# Designing a minibinder against a SPOR domain-containing protein

The target is a SPOR domain-containing protein from Verrucomicrobiaceae.

Target sequence: MSSRLLLPLVCIFGLFAEVSAQEKPGSAPGKAPETKPVKVKPSKVSSAKGREREKLFTEWMPISALRTLNDKKREAGEQMIYFEYHEGKEQYRAIHSKAIRFNGWYWDVIYSEKSMEEEVASYKTRGFAPAFVVLERNFYQALFVKPEQLSETQKLLKDLGIEPPTVK

Starting binder: MTEEEARRRFEELFDELVRRGEAAGLSPEGMARFQRKMERSFAIMLMNQDQDEGFERLARKLRRLLEEELA

Predicted structure:
Amino acid sequence: MSSRLLLPLVCIFGLFAEVSAQEKPGSAPGKAPETKPVKVKPSKVSSAKGREREKLFTEWMPISALRTLNDKKREAGEQMIYFEYHEGKEQYRAIHSKAIRFNGWYWDVIYSEKSMEEEVASYKTRGFAPAFVVLERNFYQALFVKPEQLSETQKLLKDLGIEPPTVK
Amino acid sequence: MTEEEARRRFEELFDELVRRGEAAGLSPEGMARFQRKMERSFAIMLMNQDQDEGFERLARKLRRLLEEELA
């Protein structure tokens, strides 16, 4: 919006605010325990299953439409188990399955390997395991599920040609 | 939280981080990339079941993303 700028802000924020205020009190008391570093080899996506996978995707749609579709599908007993993001269109498409309904999940998009490994470690401390971590050009897209559903979820994803990540 | 509340909180966080990026000298191209990444991250967060923890995680991720864009 406007060109404020004034100010100023350069002097105030650039030097101090980032370093101290945001990390200690705002980190959420009692939220997450300390994380240990992990190394993650991303999921491989098989080109051999690409044509079969293409038949299972929805059409491309804006994220709000995907959310609405996911809610409707879930009421009908279907679960989104994979998605793709099209950066040029700012659109998404998904694959749903009637074979599983997640008891807990997180979808995530992460923009560096370091952050991806930190998020995997952080999710682990919260009781979530990565079902897939796929590198697309310059970002990672991922699904985290409860450990008791991990094996079944990964089996469904392997049928689509999407291998589990390796976490050490 | 409701989606309306999440969007309000995101708009406040977005504006804060834009001001900080401008103050720290982020280029116009870097700012555009940063803004797109923030909006995308919020949209993904809205697909998650626990939006309270999802928002807390989002906020931490976006602050880290700003540091990465400035490096």
């Amino acid at each position: 919006m406007s060109s404020r700028l004034l100010l100023p802000l350069v002097c105030i924020f650039g030097l101090f605010a980032e370093v101290s205020a945001q990390e200690k009190p705002g980190s959420a008391p009692g939220k997450a325990p300390e994380t240990k570093p992990v190394k993650v080899k991303p999921s491989k996506v098989s080109s051999a299953k690409g044509r079969e996978r293409e038949k299972l995707f929805t059409e491309w749609m804006p994220i709000s439409a995907l959310r609405t579709l996911n809610d409707k599908k879930r009421e009908a007993g279907e679960q989104m188990i994979y998605f793709e993001y099209h950066e040029g269109k700012e659109q998404y498409r998904a694959i749903h399955s009637k074979a599983i309904r997640f008891n807990g999940w997180y979808w995530d998009v992460i923009y560096s390997e370091k952050s991806m490994e930190e998020e995997v470690a952080s999710y682990k401390t919260r009781g979530f395991a990565p079902a897939f971590v796929v590198l697309e050009r310059n970002f990672y897209q991922a699904l985290f599920v409860k450990p008791e559903q991990l094996s079944e979820t990964q089996k469904l994803l392997k049928d689509l040609g999407i291998e589990p990540p390796t976490v050490k | 939280m409701t989606e309306e509340e999440a969007r309000r909180r995101f708009e406040e966080l977005f504006d804060e981080l834009v001001r900080r990026g401008e103050a720290a000298g982020l280029s116009p191209e870097g700012m555009a990339r940063f803004q797109r990444k923030m909006e995308r991250s919020f949209a993904i967060m809205l697909m998650n079941q626990d939006q309270d923890e999802g928002f807390e995680r989002l906020a931490r991720k976006l602050r880290r993303l700003l540091e990465e864009e400035l490096a």

All structures and effects on binding here are computed, not measured, and reflect a prediction model's judgment of each interface.

## Round 1

Q: What does Leu46→Gln + Glu56→Tyr + Lys61→Leu + Glu68→Tyr do to the starting binder, our first reference?

A: Predicted affinity decreases, so the reference stays. In binder helix 3, Lys61 forms a salt bridge with target Asp108 and a hydrogen bond to the backbone of target Val109, and leucine can make neither. Tyr68 gives up the glutamate's hydrogen bonds to target Ser112 and Ser115. In helix 2, Gln46 still touches target Arg67 but loses a backbone hydrogen bond to it. Position 56 has no lasting contact either way, and the binder repositions. The lost polar bonds are a plausible cause, though no single change can be blamed.

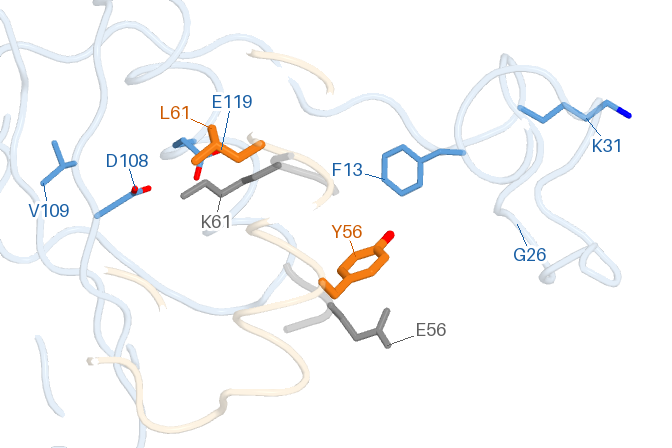
Lys61→Leu and Glu56→Tyr with target residues including Asp108, Val109 and Glu119; old side chains are gray, new ones orange and target residues blue. Dashes in these pictures mark polar contacts in a single prediction; the text goes by what most predictions agree on, which may be fewer bonds.

## Round 2

Q: How does the binder respond to Ile44→Gly in helix 2?

A: Predicted affinity is about unchanged, and the reference stands. Ile44 rests against target Phe83, Tyr92, Trp107, Asp108 and Val109, whereas glycine only grazes Trp107. Elsewhere, binder Glu3 gains contact with target Ser64, while Leu46 loses its packing against target Arg67 and Arg64 its salt bridge with target Glu119. The contacts do not explain why so much can go at no clear cost.

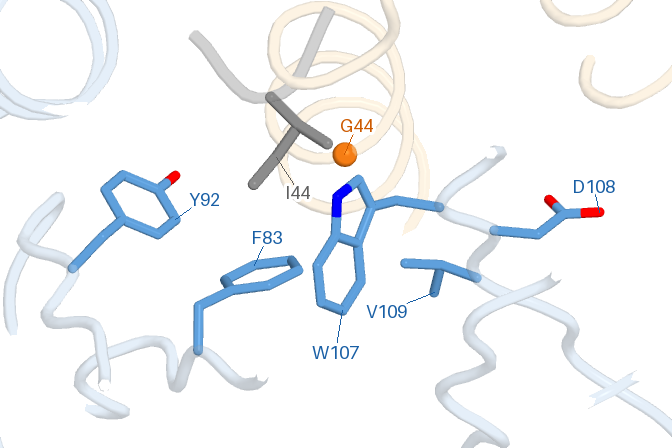
Ile44→Gly beside target Phe83, Tyr92, Trp107, Asp108 and Val109.

## Round 3

Q: What follows from Leu65→Met in helix 3?

A: The model gives a predicted loss, and Leu65 stays. Both side chains lie against target Tyr111, so the contacts offer no explanation. Branched leucine may fit the ring better than flexible methionine.

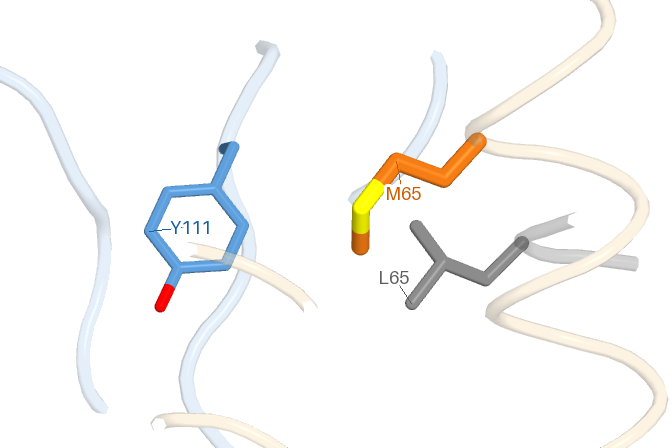
Leu65→Met next to target Tyr111.

## Round 4

Q: How does Ala23→Val + Ser41→Ala + Leu46→Gly + Lys61→Glu compare with the reference?

A: It is far less likely to bind, by the model, and is dropped. Reversing the charge at binder position 61 removes the bonds to target Asp108 and Val109 and puts an acid near target Glu119, which probably repels it. Gly46 retains little of leucine's contact with target Arg67, although Ala43 picks up a backbone hydrogen bond to that arginine as the binder moves. Ala41 loses only faint contacts, and position 23 in helix 1 has no stable ones.

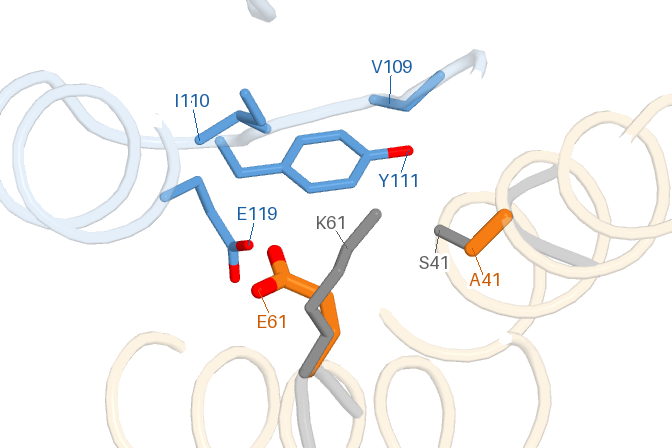
Lys61→Glu and Ser41→Ala near target Val109, Tyr111 and Glu119, with the old binder overlaid on the new pose.

## Round 5

Q: What happens with Leu46→Asn + Met47→Pro, near the end of helix 2?

A: The pair brings a large predicted loss and is discarded. The model cannot place this binder reliably, so only the old contacts can guide us. Leu46 lies against target Arg67, and Met47 fills a mostly hydrophobic pocket lined by target Ile63, Leu66, Arg67, Met80 and Trp107. Proline lacks that reach and may also distort the helix.

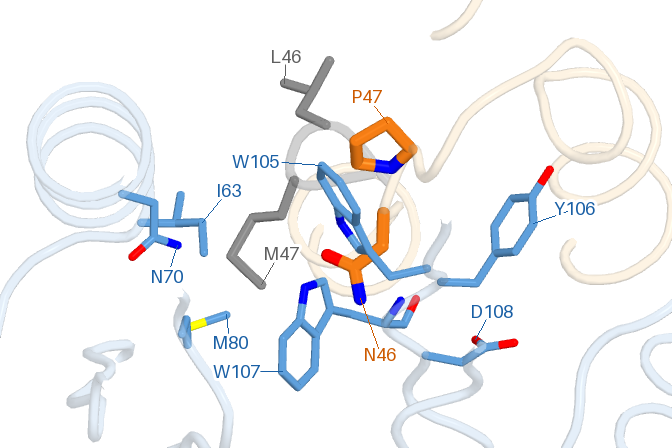
Met47→Pro and Leu46→Asn overlaid on the earlier design's pose, near target Ile63, Met80 and Trp107.

## Round 6

Q: What is the effect of Asn48→Ser, in the loop after helix 2?

A: Predicted affinity increases, and this becomes the reference. Like asparagine, serine touches target Tyr106 and hydrogen-bonds to the backbone of target Trp107. The difference is next door: binder Gln49 gains a backbone-to-backbone hydrogen bond with target Trp105, and Asp50 now meets target Tyr106. The smaller side chain may let the loop settle against this strand.

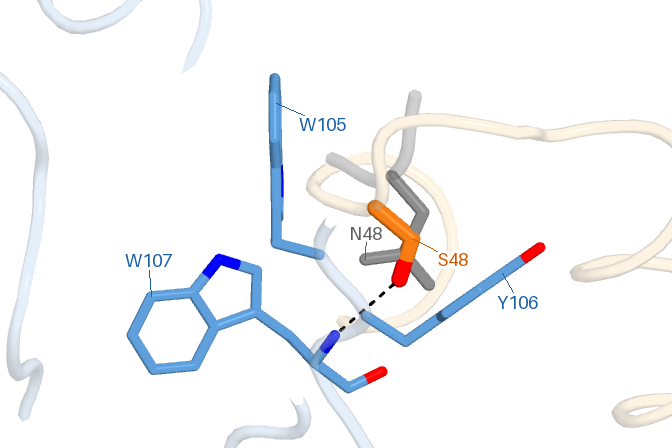
Asn48→Ser alongside target Trp105, Tyr106 and Trp107.

## Round 7

Q: What comes of reversing a charge in helix 3 with Glu53→Lys?

A: The model sees no clear difference, so Glu53 remains. Its salt bridge with target Arg126 gives way to neighboring positive charges, yet Lys53 keeps contact with target Tyr106 and also lies along Arg126. The bridge may contribute little, or the added packing may offset its loss.

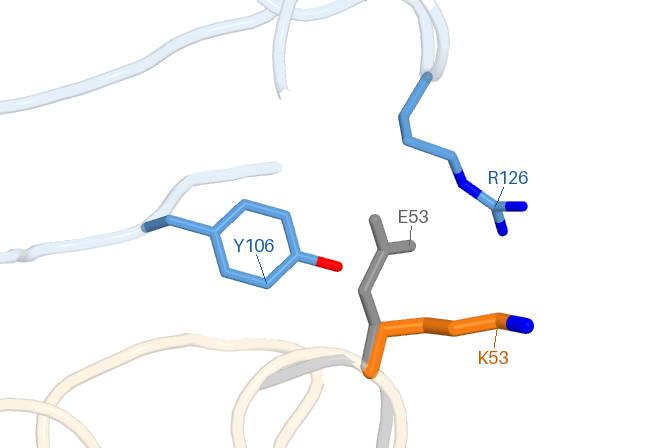
Glu53→Lys with target Tyr106 and Arg126, the old binder overlaid on the new pose.

## Round 8

Q: Where does Met47→Gly + Arg60→Pro take the design?

A: It is predicted to destabilize the complex greatly and is not kept. Gly47 vacates the pocket formed by target Ile63, Leu66, Met80, Phe83 and Trp107, and the backbone hydrogen bond to target Trp105 disappears. The binder shifts, separating Ile44 from target Phe83 and Asp50 from target Tyr106. Arg60 has only slight contacts to lose, but proline could disrupt helix 3, so the empty pocket may be just part of the cause.

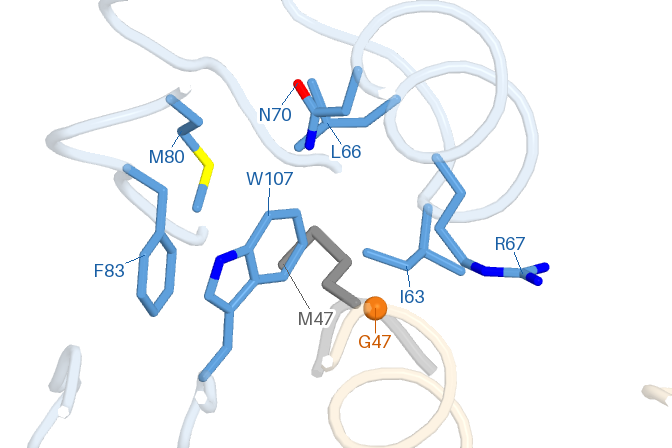
Met47→Gly among target Ile63, Leu66, Met80, Phe83 and Trp107.

## Round 9

Q: How does Ile44→Leu + Ser48→Ala + Lys61→Met + Leu65→Phe fare?

A: Predicted affinity decreases sharply, and the reference holds. No dependable placement emerges. Chemically, Ala48 cannot make serine's side-chain bond to the backbone of target Trp107, and Met61 cannot form a salt bridge with target Asp108. The other changes reshape the side chains facing target Phe83 and Tyr111. Any of these could contribute.

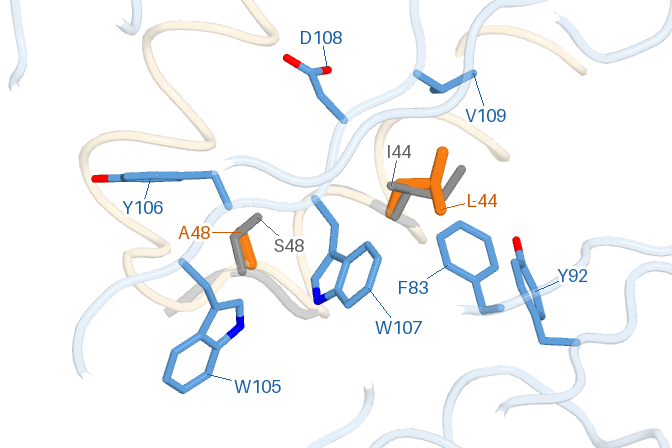
Ile44→Leu and Ser48→Ala overlaid on the earlier design's pose, near target Phe83, Tyr106 and Trp107.

## Round 10

Q: What does the model make of Ser41→Asn + Ala43→Gly + Leu46→Met + Ser48→Lys?

A: The result is a large predicted loss, and the set is rejected. The binder's position is too uncertain to read new contacts. In the reference, Ser41 skims target Val109 and Tyr111, Ala43 meets target Ile63, and Leu46 meets target Arg67. Glycine may loosen helix 2, and a long lysine may not fit where Ser48 bonds to the target backbone.

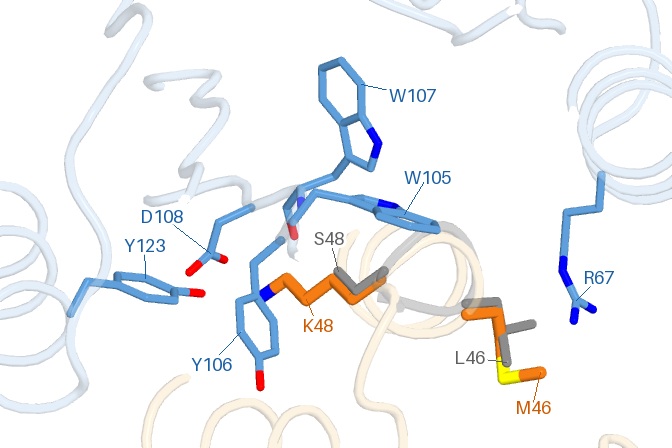
Ser48→Lys and Leu46→Met overlaid on the earlier design's pose, near target Arg67, Tyr106 and Trp107.

## Round 11

Q: What happens with Met47→Tyr on its own?

A: By the model, the binder is much less likely to bind, so Met47 stays. Tyrosine reaches target Ile63, Leu66, Arg67 and Trp107 and hydrogen-bonds to the Arg67 backbone, but loses Met80, Phe83 and the backbone bond to Trp105. As the binder moves, Ser48 loses its bond to target Trp107 and Arg40 its salt bridge with target Glu87. Satisfying the hydroxyl may pull the binder out of register.

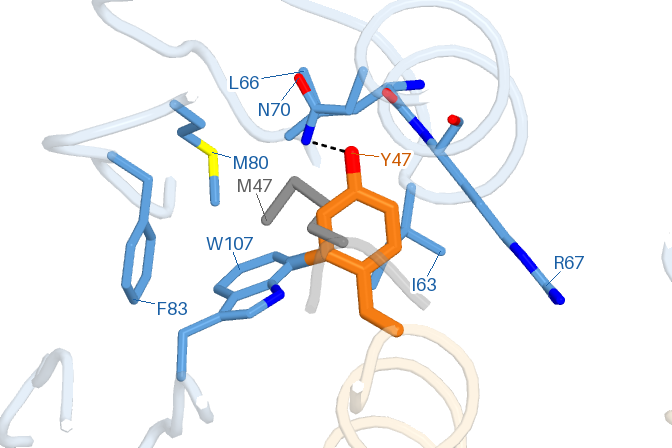
Met47→Tyr among target Ile63, Leu66, Arg67, Met80, Phe83 and Trp107.

## Round 12

Q: What is the outcome of Glu3→Gln + Ile44→Leu + Ser48→Ala + Arg64→His?

A: This set is predicted to destabilize the complex and is left behind. Gln3 in helix 1 and His64 in helix 3 give up salt bridges with target Arg67 and Glu118, respectively. Leu44 no longer reaches target Tyr92 or Trp107. In the shifted complex, Ala48 bonds through its backbone to target Arg67 instead of holding the Trp107 strand, and Gln49 lets go of the target Trp105 backbone. This reverses the loop pairing gained in round 6, which may account for some of the loss.

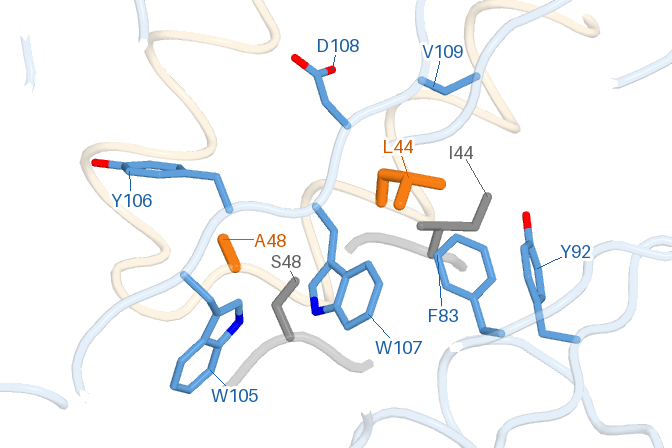
Ile44→Leu and Ser48→Ala with target Phe83, Tyr92, Trp105 and Trp107.

## Round 13

Q: What does Phe14→Tyr + Ile44→Val do?

A: It yields a predicted gain, and both changes enter the reference. Val44 keeps isoleucine's contacts with target Phe83, Trp107, Asp108 and Val109, losing Tyr92. Position 14 in helix 1 has no persistent target contact before or after. The binder adjusts, bringing Glu53 against target Arg126 while Arg40 and Glu68 lose hydrogen bonds to target Tyr111 and Ser112. These contacts do not explain the gain, and neither change can take sole credit.

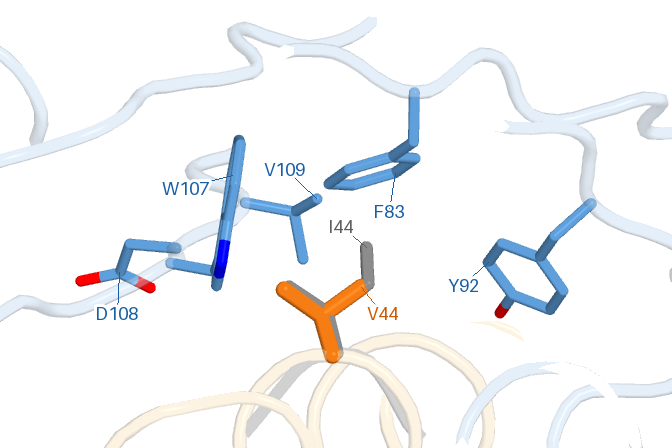
Ile44→Val beside target Phe83, Tyr92, Trp107, Asp108 and Val109.

## Round 14

Q: How does the complex respond to Glu3→Tyr + Gln49→Val + Asp50→Met + Glu68→Val?

A: Predicted affinity decreases, leaving the reference as it is. Val49 preserves the backbone pairing with target Trp105 and adds contact with target Tyr106, but Met50 loses the aspartate's contact with that ring. Tyr3 touches target Arg67 without a salt bridge, and Val68 cannot hydrogen-bond to target Ser115. The binder also shifts. Removing these acidic side chains may cost more than the new packing returns.

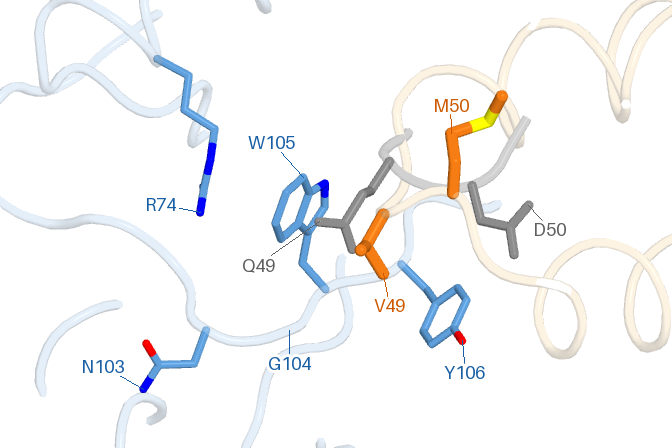
Gln49→Val and Asp50→Met near target Gly104, Trp105 and Tyr106.

## Round 15

Q: What results from Asp15→Asn + Arg40→Tyr + Ala43→Val + Arg60→Trp?

A: The variant is less likely to bind, by the model, and is set aside. In helix 2, Tyr40 keeps contact with target Tyr85 and Phe139 and adds Val109, but forfeits the salt bridge with Glu87. Val43 touches target Ile63 and Tyr92, as alanine does. Trp60 removes a positive charge near target Arg126 and meets target Gly30 and Lys31, while Asn15 loses only a marginal contact. With the binder displaced, Glu68 also loses its bond to target Ser115. The missing polar bonds may matter, but the cause is unresolved.

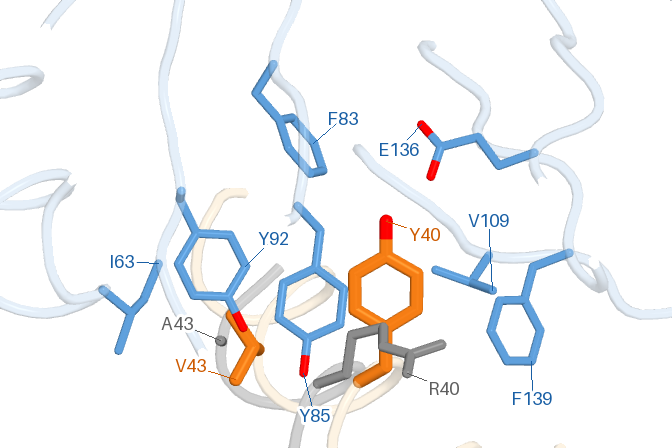
Arg40→Tyr and Ala43→Val with target Ile63, Tyr85, Tyr92, Val109 and Phe139.

## Round 16

Q: How does Arg7→Phe + Lys37→Phe + Met47→Phe + Gln49→His compare with the reference?

A: It is predicted to stabilize the complex and becomes the new reference. Phe47 keeps methionine's pocket contacts and backbone bond while adding target Arg67 and Tyr92. Since tyrosine fares poorly here, the pocket may accept a ring but not its hydroxyl. In helix 2, Phe37 spreads across target Val109, Ile110, Tyr111 and Phe139, where lysine engages only Tyr111. His49 keeps its pairing with target Trp105 and extends to Gly104, Tyr106 and Phe128. Position 7 has no lasting target contact.

The binder resettles, with Arg33 now bonding to target Tyr111, while Arg40 loses its bridge to target Glu87 and Glu68 its bond to target Ser115. Broader aromatic packing probably helps, though no change is tested alone.

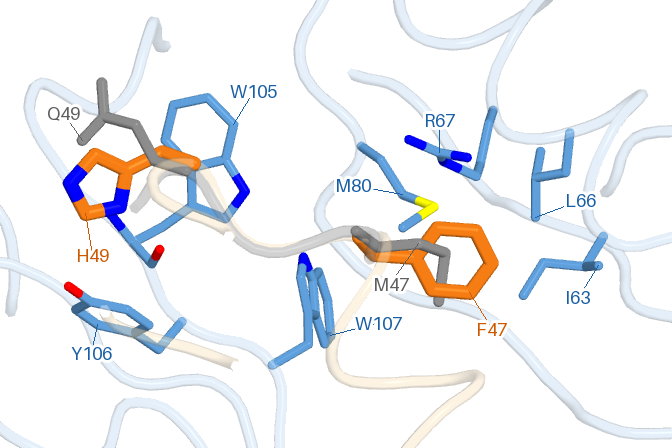
Met47→Phe and Gln49→His with target Ile63, Leu66, Met80, Trp105, Tyr106 and Trp107.

## The resulting design

The best design carries Arg7→Phe + Phe14→Tyr + Lys37→Phe + Ile44→Val + Met47→Phe + Asn48→Ser + Gln49→His. It shows a large predicted gain over the start, and the model is confident in its interface.

Final binder: MTEEEAFRRFEELYDELVRRGEAAGLSPEGMARFQRFMERSFAVMLFSHDQDEGFERLARKLRRLLEEELA

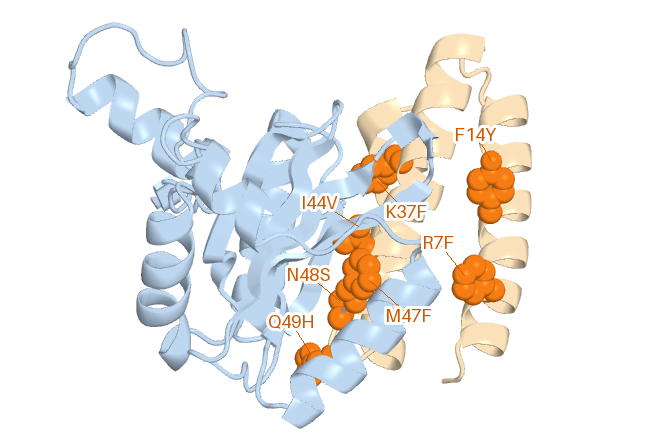
The whole final complex, with the target pale blue, the binder pale orange and side chains that differ from the start as orange spheres.

## What this target wants from a binder

The predictions favor a large nonpolar side chain at binder position 47, phenylalanine or methionine, in the pocket around target Ile63, Leu66, Met80, Phe83 and Trp107. Tyrosine is disfavored there, as are designs containing glycine or proline at that position. The adjoining loop does best paired with the target strand from Trp105 to Trp107, with a small hydrogen-bonding serine at 48. Rings at 37 and 49 and a compact valine at 44 appear in favored combinations, although 44 tolerates even glycine.

In helix 3, the predictions favor leucine over methionine at 65, against target Tyr111. They also support positive charges at 57, 61 and 64 facing target Glu119, Asp108 and Glu118, though that evidence comes from contacts and combined changes. Every design replacing Lys61 or Leu46 shows a predicted loss, always alongside other changes, while the charge at 53 seems to matter little. The models suggest avoiding an acid at 61, prolines within the binding helices, and changes that pull the loop away from the target strand.